Q: How can a small protein grip a mostly helical surface of greasy side chains and threonines, with charged residues along its edges?

A: In general, by fitting nonpolar side chains against it and giving partners to any polar groups it buries. Every structure and outcome discussed here is computed, not measured.

Q: The target is a Comamonas phage tail assembly protein, possibly a single domain of it: MQTAEQTKQTTAAHTRKSASVTLVQPVVRAGQTIGQVQILKPSVGDLRGLLLVEVLNMKVDALAKLLPRVTVPNLMEAEIFQMDTVDLVSMATEAAIFLTGATVPTESE

The starting minibinder, our first parent sequence, is: SRAARRAMRRILRRLFRYNPELRRRFLRRHGREPSSPVEFLKSLTTDELKELVKSMAEQGAEDSLFFVAAKKIIEKREAAEAQ

A model of the two together, with the target as the first chain:
């Protein structure tokens, strides 16, 4: 008999926090147009090889490595460097919000 | 929501530190804080964006997305003026 605890674990494992960004300038690939991107809350694995301080300080090279790992659909690094910078600021801000929220205690509030 | 608002304020504070006078000008013009980095950057005049770019370069922040964004807004506005 499966317990309610096991069911909650399975549901939580399938749910990943995300934020949606509608692109001012869609990304165009071989006959494909991407107009909206989901930004997933970065996992520990998504941060591998990256310095959190560089991501939070909006360093372009750090963001260009992180965003491909946490976007749906996955954007390529080459696309990141060619994107409209307003869209990049929007995506980077959403990722930073997740990362800042994860590192700040919320229990007292 | 509460955590998201706190995170946004921290992101904005980092941006404001490059040239604190520009935050003060925004406050005088609008009577409130900016709600996002995009709103703040787009609210600045072309000359103010140039002040920000100069301040960021002096502080070694030319690799910041905010620096790149400010430069692109300047370029877009000057191209529109030249037509």
């Amino acid at each position: 008999m499966q317990t309610a605890e096991q069911t909650k674990q399975t549901t939580a494992a399938h749910t990943r926090k995300s934020a949606s960004v509608t692109l001012v300038q869609p990304v165009v690939r071989a006959g494909q147009t991407i107009g909206q991107v989901q930004i997933l809350k970065p996992s520990v694995g998504d941060l591998r090889g990256l310095l959190l301080v560089e991501v939070l300080n909006m360093k372009v090279d750090a963001l260009a490595k992180l965003l491909p790992r946490v976007t749906v659909p996955n954007l390529m690094e080459a696309e990141i460097f060619q994107m409209d910078t307003v869209d990049l600021v929007s995506m980077a801000t959403e990722a930073a919000i997740f990362l800042t929220g994860a590192t700040v205690p919320t229990e007292s509030e | 929501s509460r955590a998201a608002r706190r995170a946004m304020r921290r992101i904005l504070r980092r941006l404001f530190r490059y040239n604190p006078e520009l935050r003060r000008r925004f406050l005088r013009r609008h009577g409130r804080e900016p709600s996002s980095p995009v709103e703040f950057l787009k609210s600045l005049t072309t000359d103010e964006l140039k002040e920000l770019v100069k301040s960021m370069a002096e502080q070694g922040a030319e690799d910041s997305l905010f620096f790149v964004a400010a430069k692109k807004i300047i370029e877009k506005r000057e191209a529109a003026e030249a037509q």

Binder Ala3 and Arg6, in the first helix, make no steady target contact. Would Ala3Leu with Arg6Glu disrupt binding?

A: No, predicted binding looks undisturbed. Leu3 reaches target Val104 without evident benefit, and Glu6 finds no steady partner. The parent sequence stays.

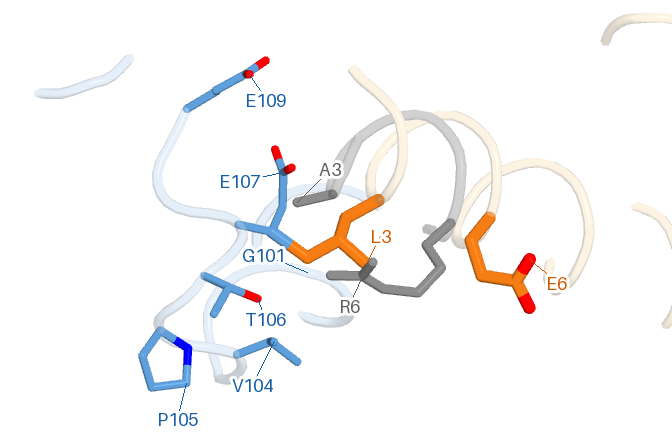
Ala3Leu and Arg6Glu near target Val104 and Thr106, with old side chains gray, new ones orange and target residues blue. Dashes in these pictures mark polar contacts in a single prediction; only those that persist from model to model count as bonds in the text.

Q: Binder Leu65, in the fifth helix, nestles against target Val60, Leu63, Leu88 and Val89, with a backbone hydrogen bond to Met58. True or false: Leu65Phe would favor binding.

A: False; it is predicted to disfavor binding strongly. No reliable complex emerges, perhaps because the rigid ring is too bulky for this hydrophobic pocket.

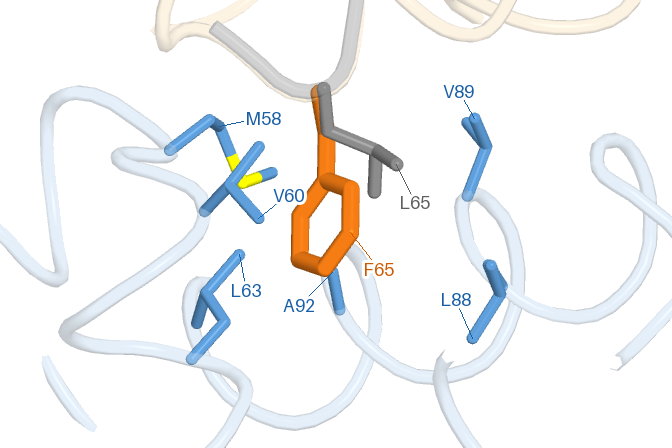
Leu65Phe beside target Val60, Leu63, Leu88 and Val89.

Q: Binder Ile11 rests on target Ala96, while Ile73 has no steady contact. What does Ile11Val with Ile73Leu do to affinity?

A: It raises predicted affinity, making this mutant the parent sequence. Val11 still meets Ala96 and Leu73 gains no partner, while binder Arg14 loses its hydrogen bond to the target Leu56 backbone. These contacts don't explain the gain.

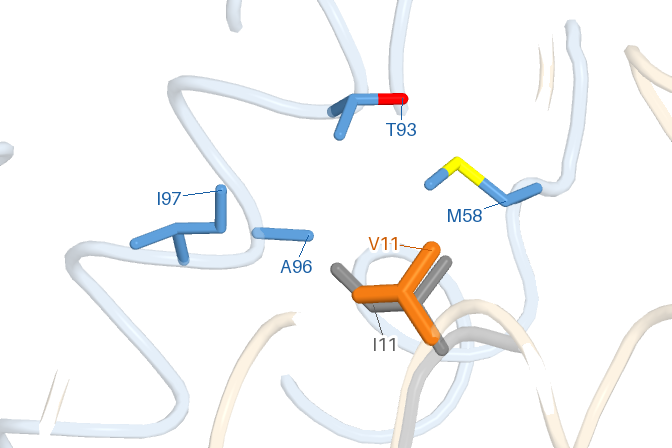
Ile11Val near target Thr93, Ala96 and Ile97.

Q: Binder Arg14 lies against target Leu56, and third-helix Pro37 against target Thr93. The binder's loop residue Asp63 forms a salt bridge with target Lys59 and a backbone hydrogen bond with Val60. True or false: combining Arg14Lys, Pro37Thr and Asp63Asn changes binding very little.

A: False; predicted binding deteriorates sharply, leaving no dependable pose. Neutral asparagine cannot form the salt bridge, but any of the mutations could be responsible.

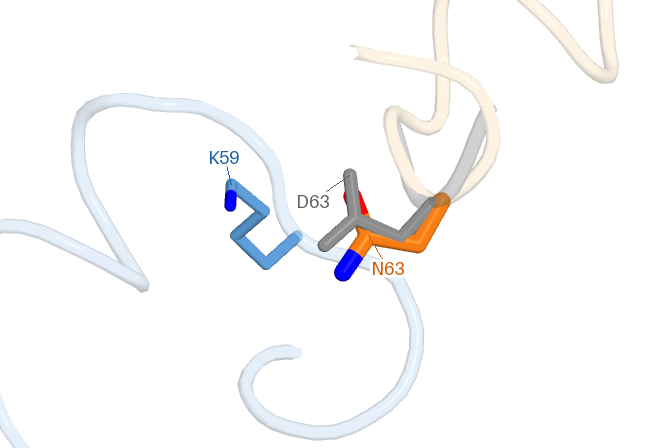
Asp63Asn beside target Lys59.

Q: Binder Arg10 touches target Thr100. Does Arg10Met with Pro37Met, again at the Thr93 contact, strengthen, weaken or preserve binding?

A: It weakens it greatly, by this estimate. Met10 keeps Thr100, but Met37 moves to target Val89 and the binder shifts, gaining contacts with target Ile97, Met58 and Asn57. Proline's compact ring may help set the original seating.

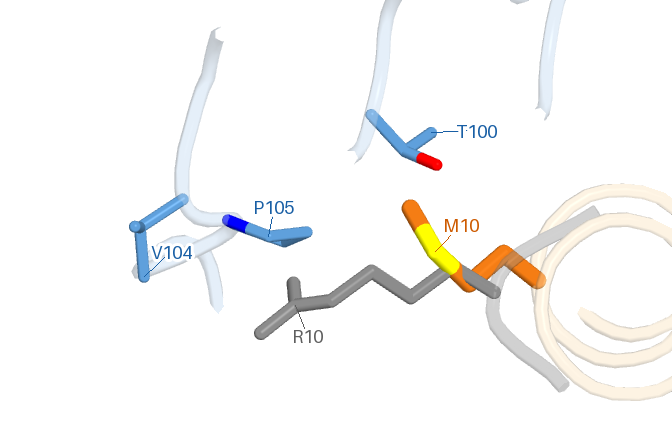
Arg10Met near target Thr100, Val104 and Pro105.

Q: Binder Val38 covers target Val86 and Val89, Leu65 fills its pocket, and Lys76 has no steady partner. Is binding preserved with Val38Thr, Leu65Met and Lys76Ser?

A: No, it is predicted to fall steeply. Met65 keeps the backbone bond and most of the pocket, and Ser76 remains unpaired. Both Thr38 and Met65 lose target Val89, which may outweigh the contacts gained elsewhere.

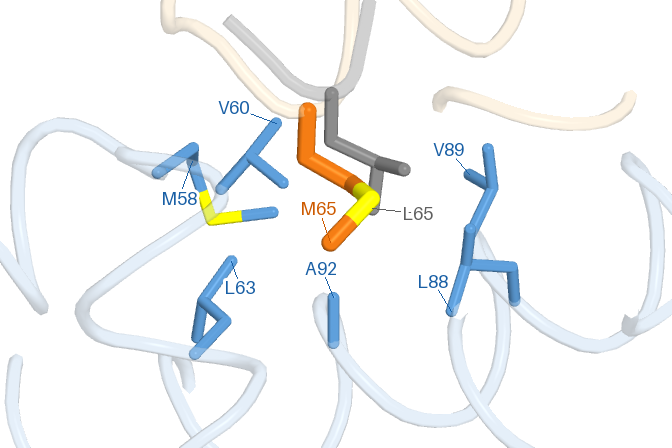
Leu65Met among target Met58, Val60, Leu63, Leu88 and Val89.

Q: Binder Ser64, in the loop, only grazes target Asn57, Met58 and Val60. Would Ser64Met disrupt binding?

A: Yes, badly, in the prediction. Met64 leans on target Lys59 and other contacts appear, but the binder's Arg14 leaves Leu56 and its Pro37 leaves Thr93. The extra bulk probably nudges the binder out of place.

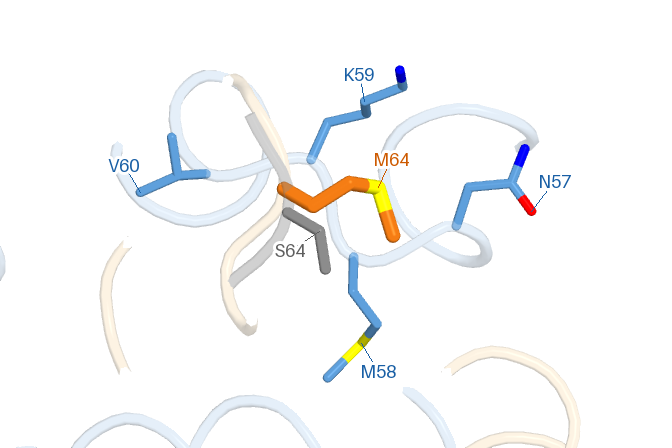
Ser64Met beside target Asn57, Met58, Lys59 and Val60.

Q: True or false: Pro37Lys alone, at the contact with target Thr93, would favor binding.

A: False; predicted binding suffers heavily, with no credible pose. A long, charged side chain likely fits poorly where the small nonpolar ring sat.

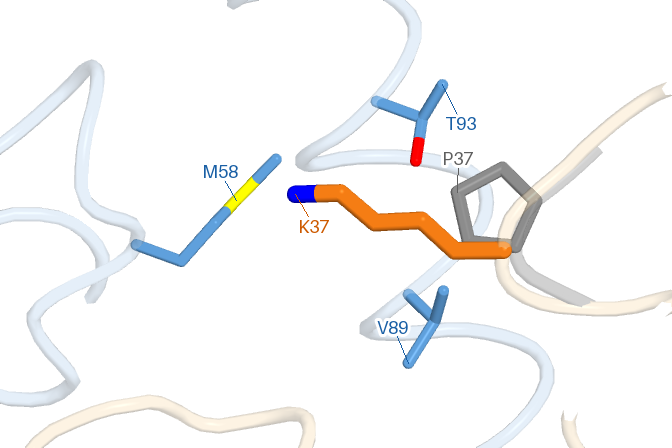
Pro37Lys laid onto the parent sequence's pose, near target Met58, Val89 and Thr93.

Q: Binder Ala7 sits against target Ile97 and Thr100. What does Ala7Gln do to affinity alongside Pro37Asn at the Thr93 contact and Leu65Gly in the pocket?

A: It reduces predicted affinity drastically, and the complex is uncertain. Glycine would empty the pocket while the amides put polar groups at nonpolar contacts, though their effects cannot be separated.

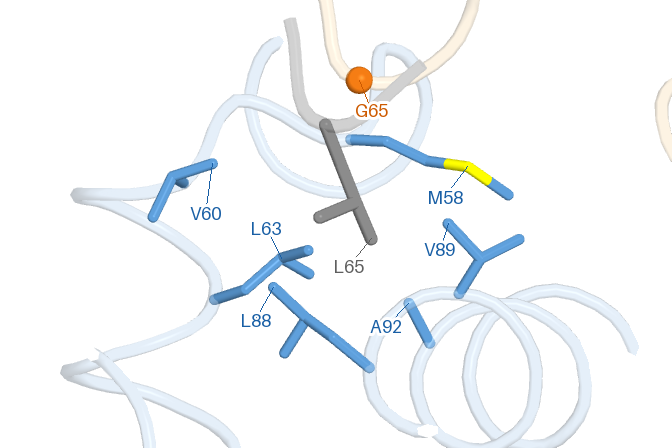
Leu65Gly amid target Val60, Leu63, Leu88 and Val89.

Q: True or false: Ser64Leu, at that lightly touching loop position, changes binding very little.

A: False; computed binding deteriorates severely. Leu64 presses on target Lys59, while the binder's Arg10 and Arg14 lose Thr100 and Leu56. As with methionine, a larger hydrophobic residue seems to unseat the first helix.

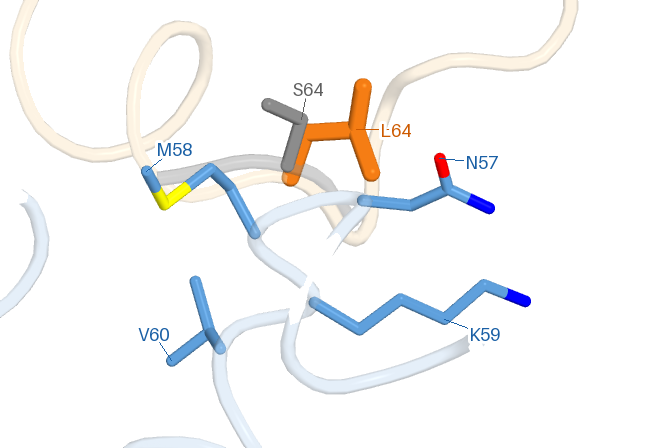
Ser64Leu beside target Asn57, Met58, Lys59 and Val60.

Q: Binder Arg6 now just brushes target Thr106. Does Arg6Lys strengthen, weaken or preserve binding?

A: It preserves it, by this estimate. Lys6 forms a salt bridge with target Glu107, but water may compete for such a peripheral pair. The parent sequence is unchanged.

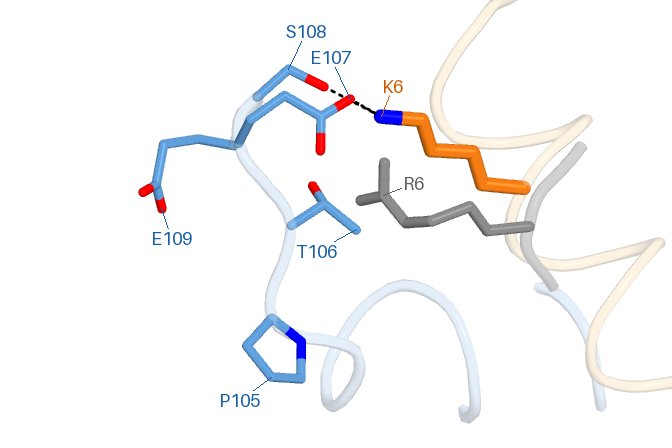
Arg6Lys near target Thr106, Glu107 and Glu109.

Q: Binder Arg10 lies on target Thr100, while binder Tyr18 and Glu81 lack steady contacts. Is binding preserved with Arg10Leu, Tyr18Phe and Glu81Ala?

A: Preserved and improved, as modelled, so all three join the parent sequence. Leu10 keeps Thr100, and the others still lack partners. Leucine may suit threonine's methyl group, but the credit cannot be assigned to one mutation.

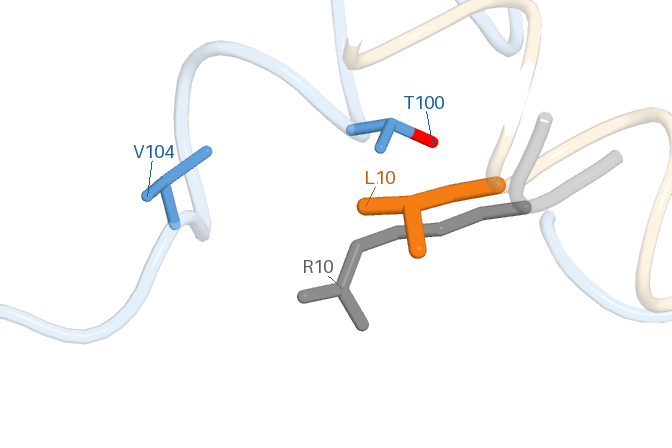
Arg10Leu near target Thr100 and Val104.

Q: Binder Val38 and Leu65 both touch target Val89. Would Val38Ala with Leu65Lys disrupt binding?

A: Yes, predicted binding collapses, and no trustworthy pose remains. Alanine offers less nonpolar surface, and lysine would bury a charge in a greasy pocket; either could be costly.

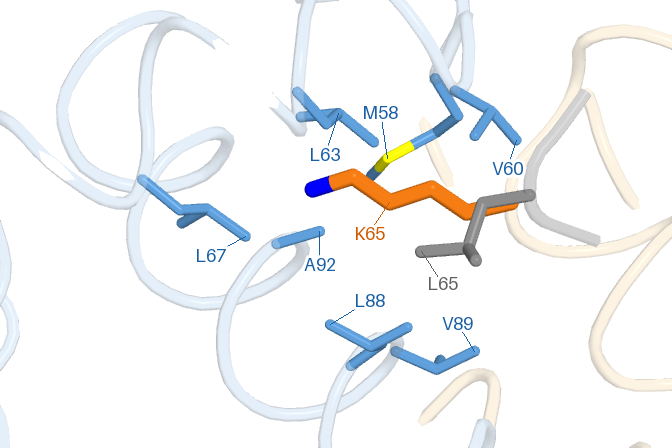
Leu65Lys laid onto the parent sequence's pose, among target Val60, Leu63, Leu88 and Val89.

Q: Binder Arg14 meets target Leu56, Asp63 pairs with target Lys59, and Ala69 skims target Thr85 and Val89. True or false: Arg14Tyr, Asp63Glu and Ala69Tyr together would favor binding.

A: False; they are expected to disfavor it strongly, giving no convincing complex. Glutamate keeps the charge but lengthens the reach, and either tyrosine might crowd the interface.

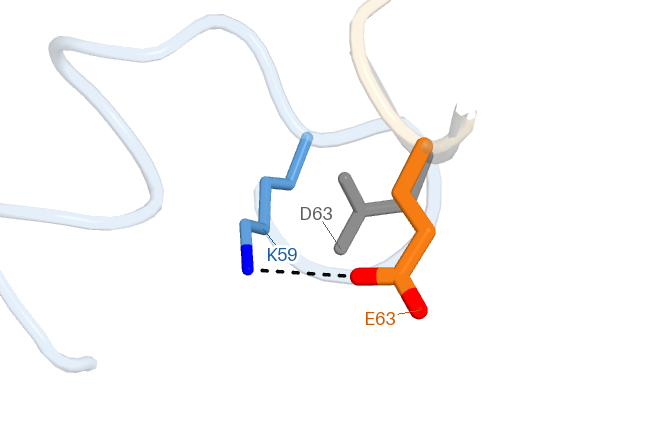
Asp63Glu beside target Lys59.

Q: Binder Ala7, Arg14 and Pro37 still touch target Ile97 and Thr100, Leu56, and Thr93, respectively. What do Ala7Phe, Arg14Phe and Pro37Arg do to affinity?

A: They reduce predicted affinity sharply, and the binder finds no settled position. Arginine may repeat lysine's trouble at position 37, so the phenylalanines cannot be judged separately.

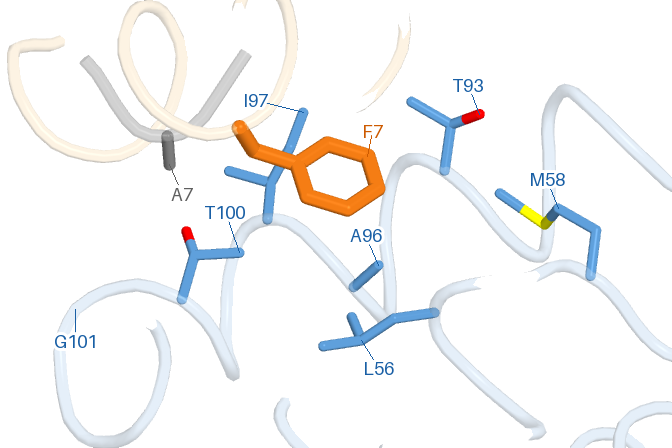
Ala7Phe near target Ala96, Ile97 and Thr100.

Q: Binder Lys72, in the fifth helix, rests against target Thr85. True or false: Lys72Asp changes binding very little.

A: False; predicted binding improves, and the mutation is kept. Asp72 still touches Thr85 and now hydrogen-bonds to it, while binder Lys76 gains a salt bridge with target Asp84. The carboxylate suits threonine's hydroxyl and, one helical turn from Lys76, may also help orient it.

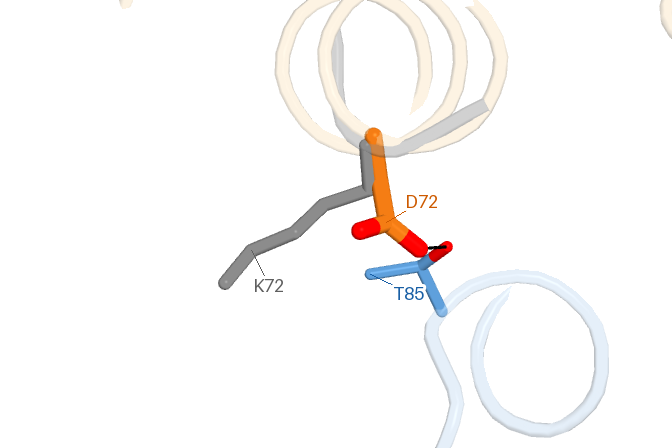
Lys72Asp beside target Thr85.

Q: Which design is best overall?

A: That last mutant, carrying Arg10Leu, Ile11Val, Tyr18Phe, Lys72Asp, Ile73Leu and Glu81Ala. It is predicted to bind far better than the start, with a confidently modelled interface.

Its sequence is: SRAARRAMRLVLRRLFRFNPELRRRFLRRHGREPSSPVEFLKSLTTDELKELVKSMAEQGAEDSLFFVAAKDLIEKREAAAAQ

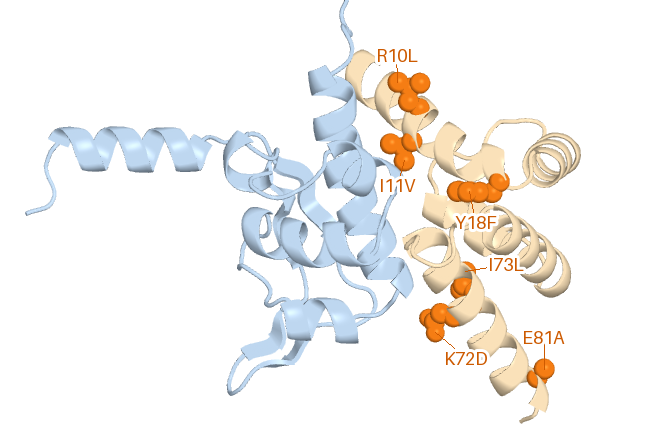
The final complex, with the target pale blue, the binder pale orange and side chains that differ from the start as orange spheres.

Q: What does this target want from a binder?

A: The predictions favor leucine at binder position 65, filling the pocket of target Val60, Leu63, Leu88 and Val89, with Phe66 and Val38 covering nearby greasy surface. They favor compact Pro37 against target Thr93 and small Ser64 in the loop. In the first helix, nonpolar Ala7, Met8, Leu10 and Val11 line the target from Thr93 to Thr100, and Arg14 meets Leu56, though none is tested alone.

At the edges, the favored design pairs binder Asp63 with target Lys59, Asp72 with Thr85, and Lys76 with Asp84. Extra contacts from binder positions 3 and 6 bring no clear predicted gain. The predictions argue most directly against an aromatic ring at 65, a long positive side chain at 37 and hydrophobic bulk at 64.